# Side-chain recognition between a minibinder and a TrmB-domain protein

The target was a transcription regulator TrmB N-terminal domain-containing protein.

Target sequence: MENFVERRFVSREKRRKEKFIPMKVLYTYLFIDDYYTQMLQSTKIMVKRDYIGDIEKALTEEKKTAELLNVILGFLNFKPVEIKIYNLLLTSSLTIKQIQNLLNLSERTIRKYIQRLDQKGFIIKRVEAGKRLKYVYTAVPIQEAWKKVKGKIREILDEITRVLEIKSAQFY

Starting binder sequence: QQYVVLSQQEQDILILKIFYFLIVMVKMLAKNSGGEEEEEEDDDDDDDDDDDDDEEIELSEEEMKMIIKMARFFIPILEALLQ

Computed backbone of the complex, before any changes:
């Protein structure tokens, strides 16, 4: 009986990005907030910033993918200025001077964060010909940014796995 | 052996929630083990986050084992979602 209903649901929404997920993942999706709350209560820890709540707020307000991306960039230690620059460059191709003027920040500060974003692969530098050659910057598209974010999460997850192996060995 | 289908948005939500949960658990374990080194923070940057104070947490051995067990439960789920 239950398999019949699940089959109909799958056939209706088989888009290119859907995945078939084991039931334990579904239980995680439905109950992860309860697990998180119970962990905090049992350890009596209070987190200063509630990133889970930020994600839920963005989703309940039906925000676009870009706003959810901004939340996760914060998780990944992107500075607020970096996130502002990235979002500014999503809508415009700008020079360092133009970014400096729009954000009212020093050239050194803007170059610092432009270099960080470039090294992370979140912006593209181009040379534009005119009276003189100048560098113009633009952001990679949101979909490419999401791919990079997931890749970075994967790298951090590998580090977490190694840390947990070390911590587990300390009890033996 | 049963499966369900999650949309891409549902998968992304789950990725973020599990990842944040894992980060919190690892920070708890690191604080209980002593000091941490942060070379990434530059103080000539004007962030409004006025407090990086991670309160020291005293965890019993049982609590640490529980946190490790929960983290190990979630890691393969996150790995599958990231594929």
């Amino acid at each position: 009986m239950e398999n019949f209903v699940e089959r109909r649901f799958v056939s209706r929404e088989k888009r290119r990005k859907e995945k078939f997920i084991p039931m334990k993942v579904l239980y995680t999706y439905l109950f992860i907030d309860d697990y998180y709350t119970q962990m905090l209560q049992s350890t009596k820890i209070m987190v200063k910033r509630d990133y889970i709540g930020d994600i839920e707020k963005a989703l309940t307000e039906e925000k676009k993918t870009a706003e959810l991306l901004n939340v996760i960039l914060g998780f990944l230690n992107f500075k607020p200025v970096e996130i502002k620059i990235y979002n500014l460059l999503l809508t415009s191709s700008l020079t360092i001077k133009q970014i400096q003027n729009l954000l009212n920040l020093s050239e050194r500060t803007i170059r610092k964060y432009i270099q960080r974003l470039d090294q992370k692969g979140f912006i593209i530098k181009r040379v534009e010909a005119g009276k003189r050659l100048k560098y113009v910057y633009t952001a990679v598209p949101i979909q490419e940014a999401w791919k990079k974010v997931k890749g970075k999460i994967r790298e951090i997850l590998d580090e977490i796995t190694r840390v947990l192996e070390i911590k587990s060995a300390q009890f033996y | 052996q049963q499966y369900v289908v999650l949309s891409q948005q549902e998968q992304d939500i789950l990725i973020l929630k599990i990842f944040y949960f894992l980060i919190v658990m690892v920070k708890m374990l690191a604080k209980n083990s002593g000091g941490e080194e942060e070379e990434e923070e530059d103080d000539d940057d004007d962030d409004d986050d006025d407090d990086d104070d991670d309160e020291e947490i005293e965890l019993s051995e049982e609590e640490m084992k529980m946190i490790i067990k929960m983290a190990r439960f979630f890691i393969p789920i996150l790995e599958a979602l990231l594929q």

All structures were predicted, and the binding outcomes were computed from them rather than measured.

## 1. K17R

Introducing K17R into the binder's first helix decreased its predicted affinity. The lysine had lain against target I32 and I52 and formed salt bridges with D33 and E56. Arginine kept the D33 bridge but lost E56, hydrogen-bonded to Y29 and met I55 and L59, while the binder moved on the target. The charge was conserved, so the bulkier guanidinium group probably fitted the site less well. The starting design remained the parent sequence.

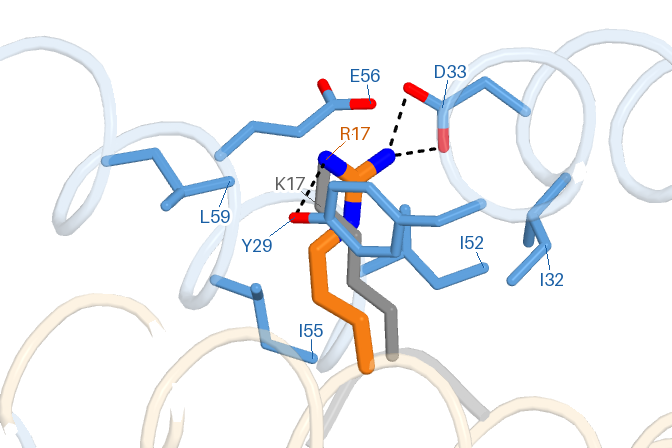
Binder K17R, with the old side chain in gray, the new one in orange, and target Y29, I32, D33, I52, I55, E56 and L59 in blue. Dashes in these pictures mark polar contacts in a single prediction; a bond that most other predictions lack is treated as absent in the text.

## 2. D45K and L81E

Judged against the parent sequence, the D45K/L81E variant's predicted hold was far looser, and no reliable complex emerged. Binder D45, in the acidic loop, had hydrogen-bonded to target Y113, and L81, in the second helix, had made a backbone hydrogen bond to target K19. One mutation reversed a charge and the other replaced a nonpolar group with an acid. Either could have been responsible, and neither was kept.

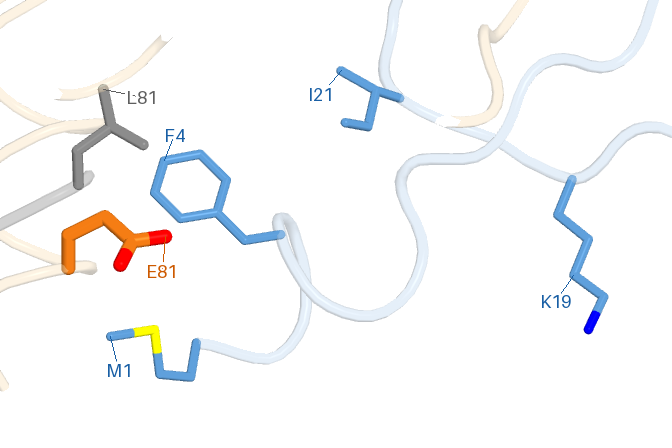
Binder L81E beside target M1, F4, K19 and I21.

## 3. F19V and I68S

With F19V and I68S, predicted binding went down sharply, leaving no dependable arrangement of the chains. Binder F19, in the first helix, had sat among target I72, L76, I153 and I156, while I68, in the second, had rested against K167, S168 and F171. Both mutations removed nonpolar bulk and plausibly left gaps, though their effects could not be separated. The pair was discarded.

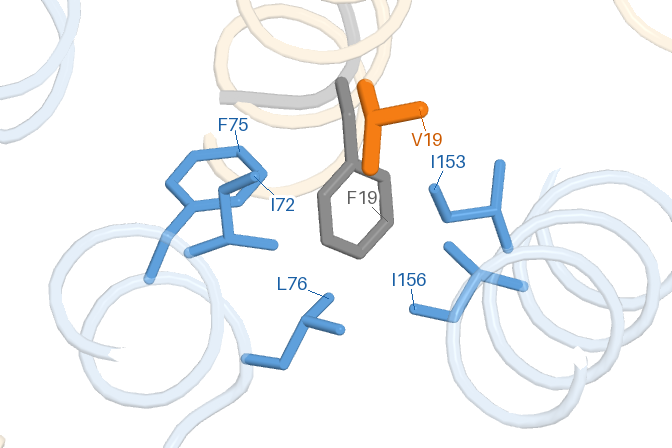
Binder F19V among target I72, F75, L76, I153 and I156.

## 4. E79R

The E79R variant was predicted to bind more tightly than the parent sequence. The glutamate, in the binder's second helix, had touched target L157 while holding its negative charge close to D158. Arginine preserved the L157 contact, formed a salt bridge with D158 and added a hydrogen bond to T161. Turning a repulsion into an attraction was the likely source of the gain, and this design became the parent sequence.

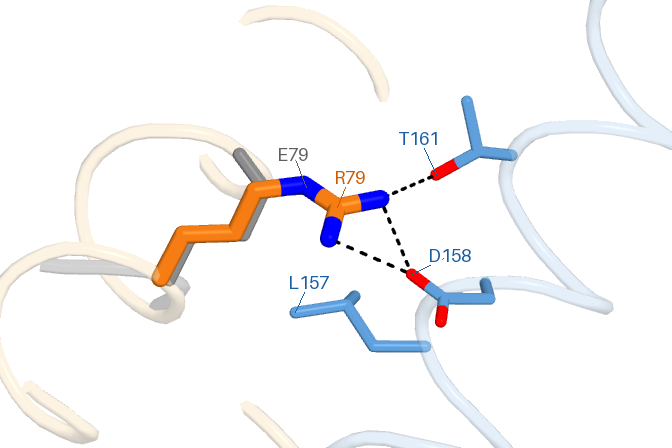
Binder E79R with target L157, D158 and T161.

## 5. L6Y and D42E

Introducing L6Y and D42E lowered the computed affinity. Binder L6, in the strand, had a backbone hydrogen bond to target K19 and a side-chain contact with I21. Tyrosine retained both and also reached L26. In the loop, binder D42 had only grazed target K112, and glutamate found no lasting partner. Elsewhere, some contacts formed and others lapsed, including that of binder M70 with target M39. These changes did not clearly explain the decline, and both mutations were dropped.

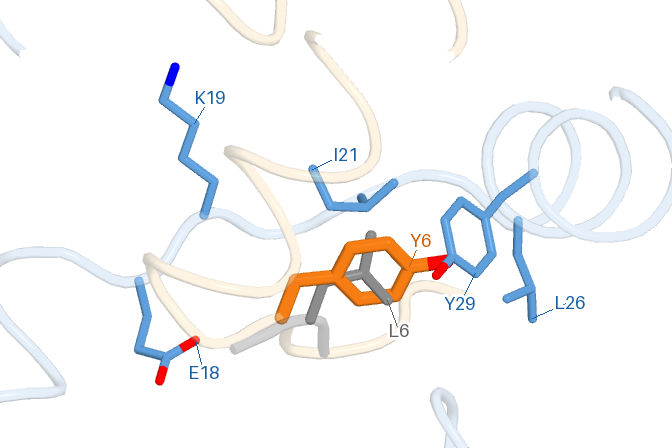
Binder L6Y near target E18, K19, I21, L26 and Y29.

## 6. Y20P and E63Q

Relative to the parent sequence, the Y20P/E63Q variant had a looser modelled hold. Binder Y20 had hydrogen-bonded to target Y36 and nestled against Y36, Y51, I52 and F75, whereas proline met only I72 and F75. The binder repositioned, and its K17 lost the salt bridge to target D33. Binder position 63 was peripheral with either residue. Proline, which lacks the aromatic ring and disrupts helical hydrogen bonding, was the likelier cause, although it was not tested alone. The parent sequence stood.

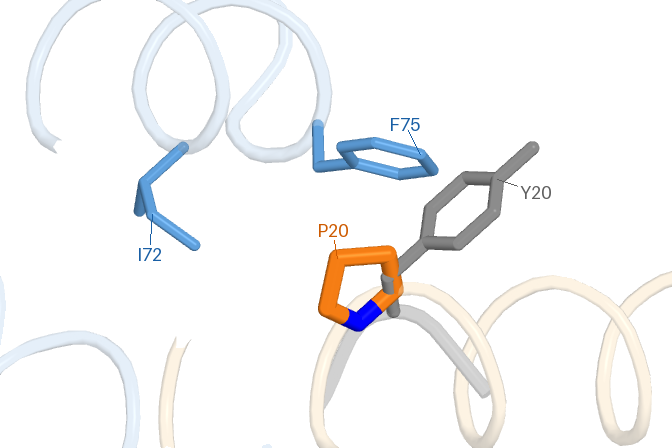
Binder Y20P near target I72 and F75, with the old binder laid onto the new pose.

## 7. L16R and E55A

Predicted binding fell steeply with L16R and E55A, and the variant could not be placed with confidence. Binder L16, in the first helix, had been enclosed by target L68, I72 and W146, while loop residue E55 had merely brushed target M46. Burying a long, charged side chain in a nonpolar pocket is costly, which made arginine the more plausible cause without proving it. Neither mutation was retained.

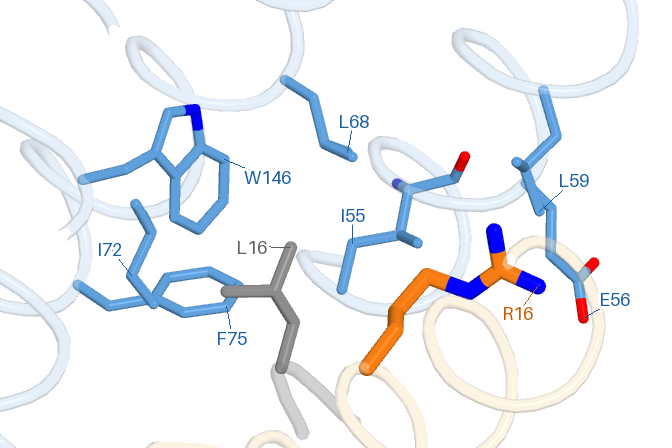
Binder L16R with target I55, E56, L59, L68, I72, F75 and W146, the variant laid onto the earlier design's pose.

## 8. F19Y and L81F

The F19Y/L81F variant was expected to bind far more weakly than the parent sequence and gave no trustworthy complex. Binder F19 had contacted target L76, I153 and I156, whose side chains could offer a tyrosine hydroxyl no hydrogen bond. Binder L81 had engaged target K19 through the backbone, and phenylalanine added bulk there. A buried hydroxyl, crowding or both might have accounted for the result, and the pair was set aside.

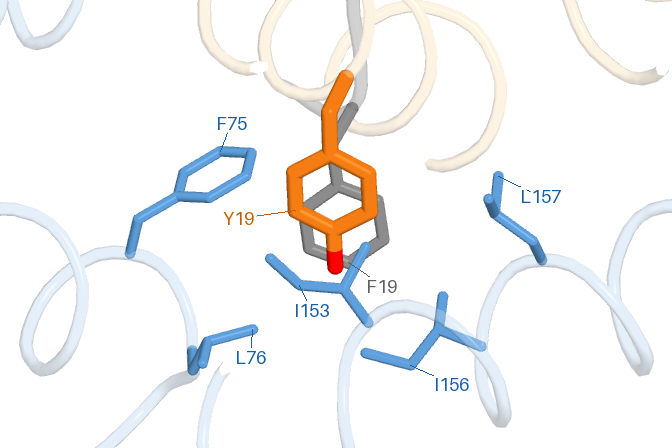
Binder F19Y among target F75, L76, I153, I156 and L157.

## 9. L14M

Introducing L14M left the predicted affinity essentially unchanged. The leucine, in the binder's first helix, had leaned on target T28 and Y29. Methionine kept Y29 and exchanged T28 for I21. Nearby, binder K17 and I18 gained contact with target Y29, while binder L16 lost touch with target W146. The flexible, similarly sized side chain apparently redistributed the packing without improving it, and the parent sequence was unchanged.

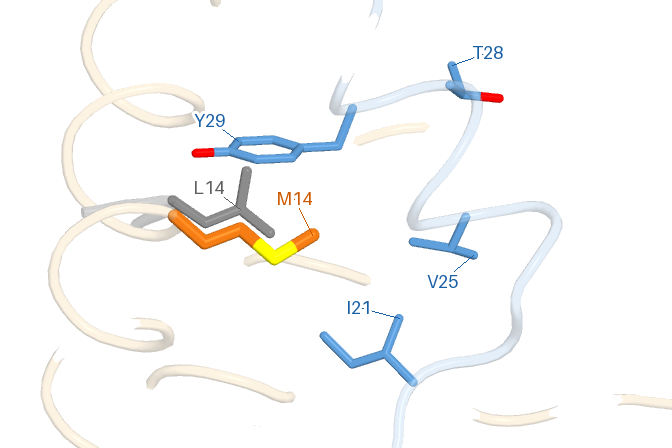
Binder L14M beside target I21, V25, T28 and Y29.

## 10. Q8E

Judged against the parent sequence, the Q8E variant's computed hold was neither firmer nor looser. The glutamine, early in the binder's first helix, had only skimmed target K17 and K150. Glutamate might have paired with either lysine, but it made no persistent contact. An opposite charge nearby seemed to offer little at this edge of the interface, and the mutation was not adopted.

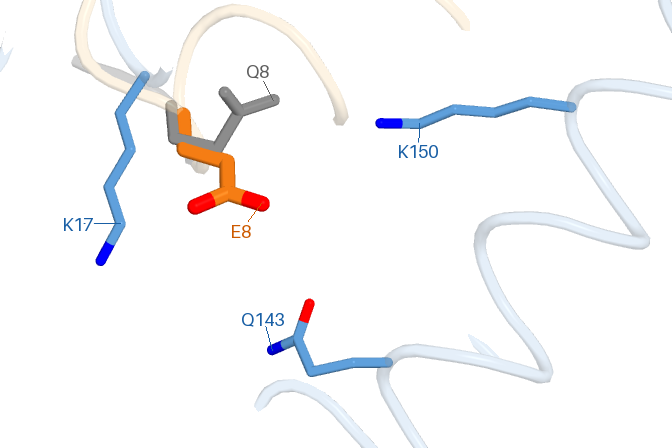
Binder Q8E near target K17, Q143 and K150.

## 11. R72V

With R72V, predicted binding went down. The arginine had extended from the binder's second helix to hydrogen-bond with target S168. Valine, short and nonpolar, made no consistent contact with the target. The lost reach probably mattered, and valine's modest helix propensity may have added to the cost. Arginine was retained.

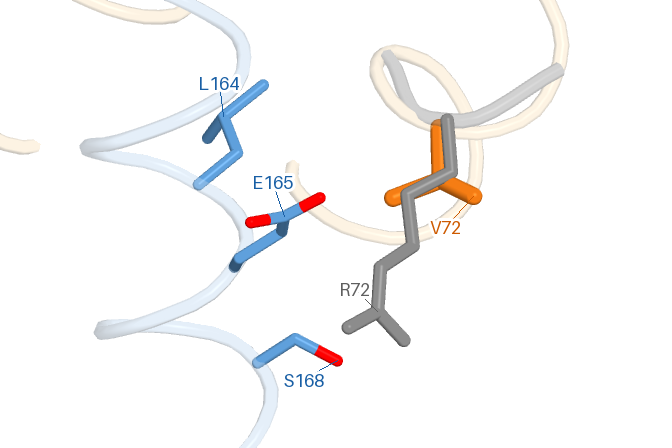
Binder R72V opposite target L164, E165 and S168.

## 12. Q9I and L22W

The Q9I/L22W variant was predicted to be a much weaker binder than the parent sequence, with no credible bound structure. Both positions lay in the binder's first helix, where Q9 had lightly touched target L59, and L22 had just reached L157 and I160. Such marginal contacts did not explain so large a loss. Tryptophan may have crowded the interface or the binder's own core, but this was conjecture. Both mutations were rejected.

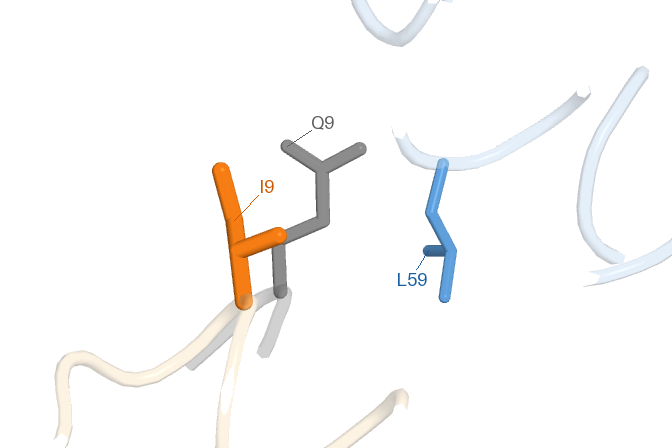
Binder Q9I near target L59.

## 13. Y3M

Introducing Y3M into the binder's strand reduced its modelled affinity. Tyrosine had covered target F20, I21 and P22, and methionine touched the same residues. Farther away, binder K17 lost contact with target I52 and I55, and binder I68 with target S168. The local contacts did not reveal the cause, though a flat aromatic ring may have suited the phenylalanine and proline surface better than a flexible chain. Tyrosine stayed.

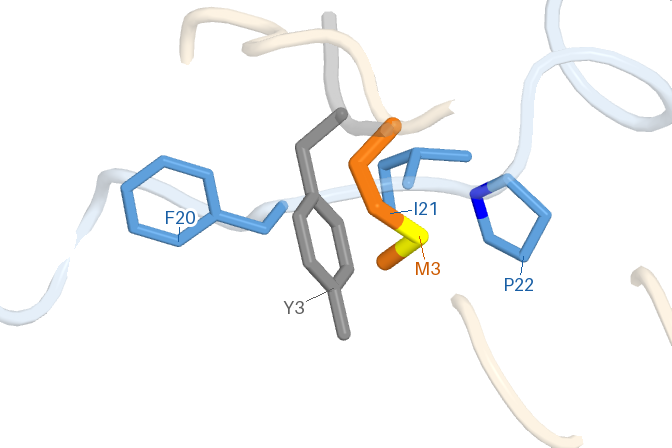
Binder Y3M against target F20, I21 and P22.

## 14. L14M and L16V

Compared with the parent sequence, the L14M/L16V variant had a firmer predicted hold. Binder M14 kept the contact with target Y29 but gave up T28. Binder V16 retained leucine's partners, target L68, I72 and W146, and added I55. Binder Q2 also gained a backbone hydrogen bond to target M23.

Because L14M alone had been neutral in design 9, the gain pointed to L16V, at least alongside methionine. A smaller side chain that remained nonpolar may have let the helix settle more comfortably. Both mutations joined E79R in the new parent sequence.

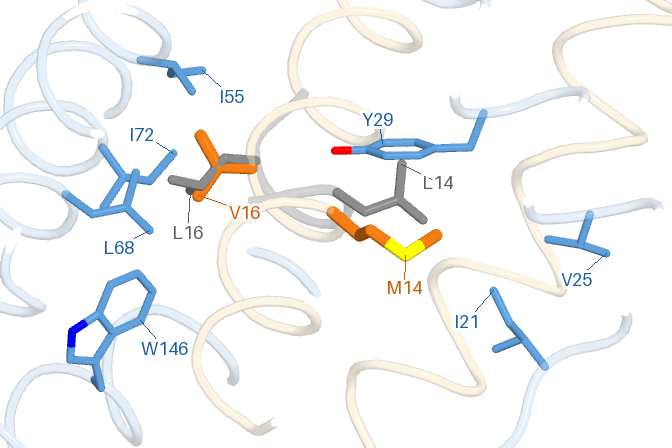
Binder L16V and L14M with target I21, V25, Y29, I55, L68, I72 and W146.

## 15. V5R

With V5R, computed binding stayed about where it was. The valine, in the binder's strand, had rested against target E18 and F20. Arginine maintained those contacts and formed a salt bridge with E18, and binder R72 regained its hydrogen bond to target S168. Unlike E79R, this mutation relieved no repulsion, and the new ion pair may only have repaid the cost of desolvating and ordering it. It was not carried forward.

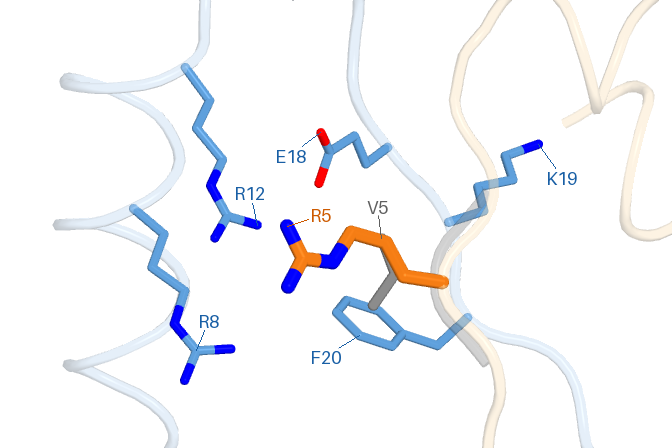
Binder V5R near target R8, R12, E18, K19 and F20.

## 16. I18E and Y20F

The I18E/Y20F variant was expected to bind much less tightly than the parent sequence. Binder position 18 still touched target Y29, but now with an acidic side chain. Binder F20 kept target Y51, I52 and F75 while losing both the hydrogen bond and the packing with Y36. The binder sat differently, and its F21 parted from target I32 and Y35. The missing hydroxyl, a partly buried charge or both could have been responsible. Neither mutation was kept.

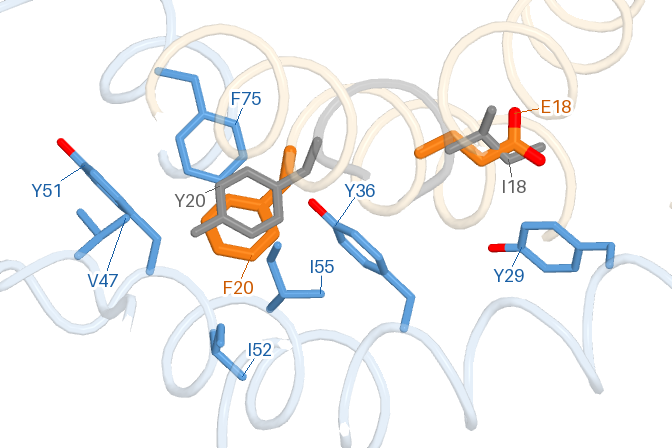
Binder Y20F and I18E with target Y29, Y36, V47, Y51, I52, I55 and F75.

## 17. L81I

Introducing L81I made no appreciable difference to the predicted affinity. Near the binder's C-terminus, leucine and isoleucine each made only glancing contact with target K19, although binder V16 lost its contact with target W146. Position 81 thus tolerated an isomeric exchange, which did not settle whether glutamate or phenylalanine had been harmful earlier. Leucine remained.

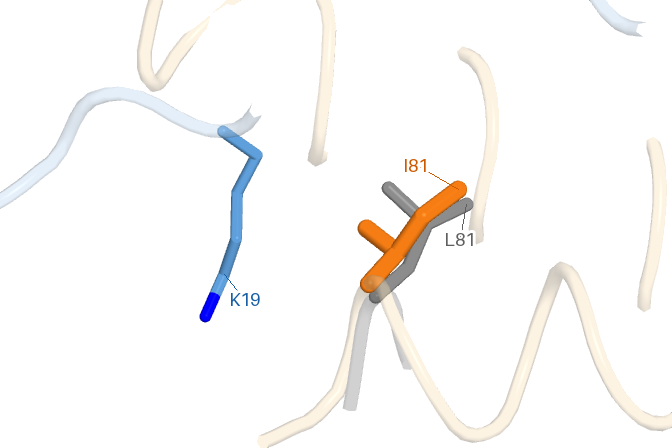
Binder L81I beside target K19.

## 18. F19W

Judged against the parent sequence, the F19W variant's predicted hold was far looser. Binder F19 had occupied the pocket lined by target I72, F75, L76, I153 and I156. Tryptophan touched all of these plus L157 and I160, and new polar contacts appeared elsewhere, including a salt bridge from binder D44 to target R108.

The added contacts gave no direct explanation for the loss. The indole may have overfilled the pocket or buried its NH without a partner. A site closely matched to phenylalanine would also fit the results with valine and tyrosine, though each of those came with another mutation. Phenylalanine was kept.

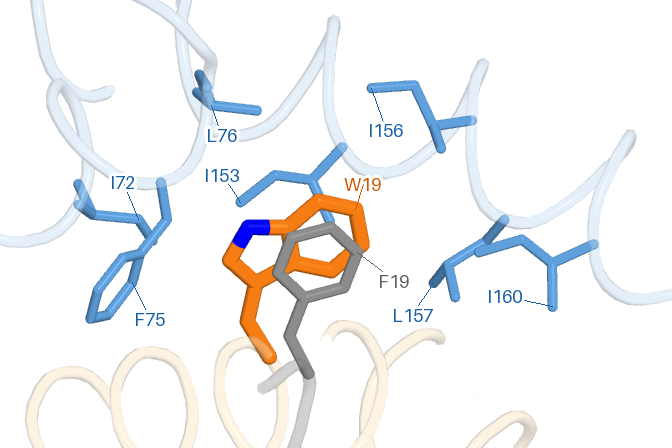
Binder F19W among target I72, F75, L76, I153, I156, L157 and I160.

## The resulting design

The best design overall was design 14, carrying L14M, L16V and E79R. It had a confidently modelled interface and was predicted to bind far better than the starting sequence.

Final binder sequence: QQYVVLSQQEQDIMIVKIFYFLIVMVKMLAKNSGGEEEEEEDDDDDDDDDDDDDEEIELSEEEMKMIIKMARFFIPILRALLQ

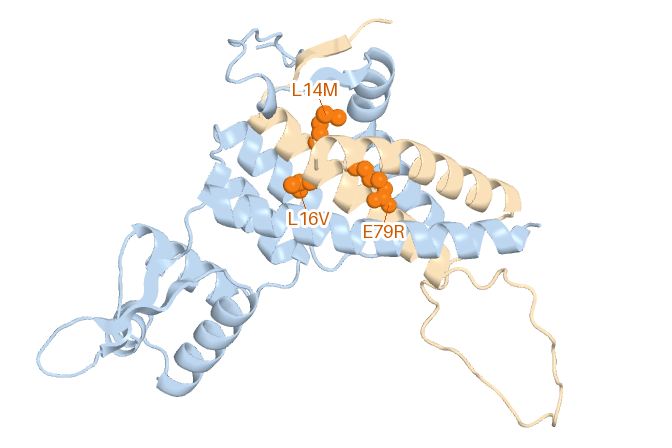
The whole final complex, with the target in pale blue, the binder in pale orange and side chains that differ from the start as orange spheres.

## What the predictions favored

The predictions favored a closely fitted, largely nonpolar first helix. Binder position 19 did best with phenylalanine in the pocket between target I72, F75, L76, I153 and I156. Position 16 appeared to prefer a compact hydrophobic residue, valine, against target I55, L68, I72 and W146, while position 14 accepted leucine or methionine. Lysine was preferred to arginine at position 17, facing target D33. Tyrosine at position 20 bonded to target Y36, and both variants lacking it fared worse, though neither isolated its role.

On the flanks, the binder's strand paired through its backbone with target K19, I21 and M23, and tyrosine outperformed methionine at position 3. In the second helix, the models favored arginine at position 79, opposite target D158 and T161, and arginine over valine at position 72, near target S168.

The predictions argued against an acid facing target D158 and against tryptophan at binder position 19. Less certainly, because the mutations came in pairs, they discouraged charge at positions 16 and 18, proline at 20, bulk at 22 and a small polar residue at 68. New charges at positions 5 and 8 brought no computed benefit, and extra contacts were a poorer guide than a match of size, shape and charge to the site.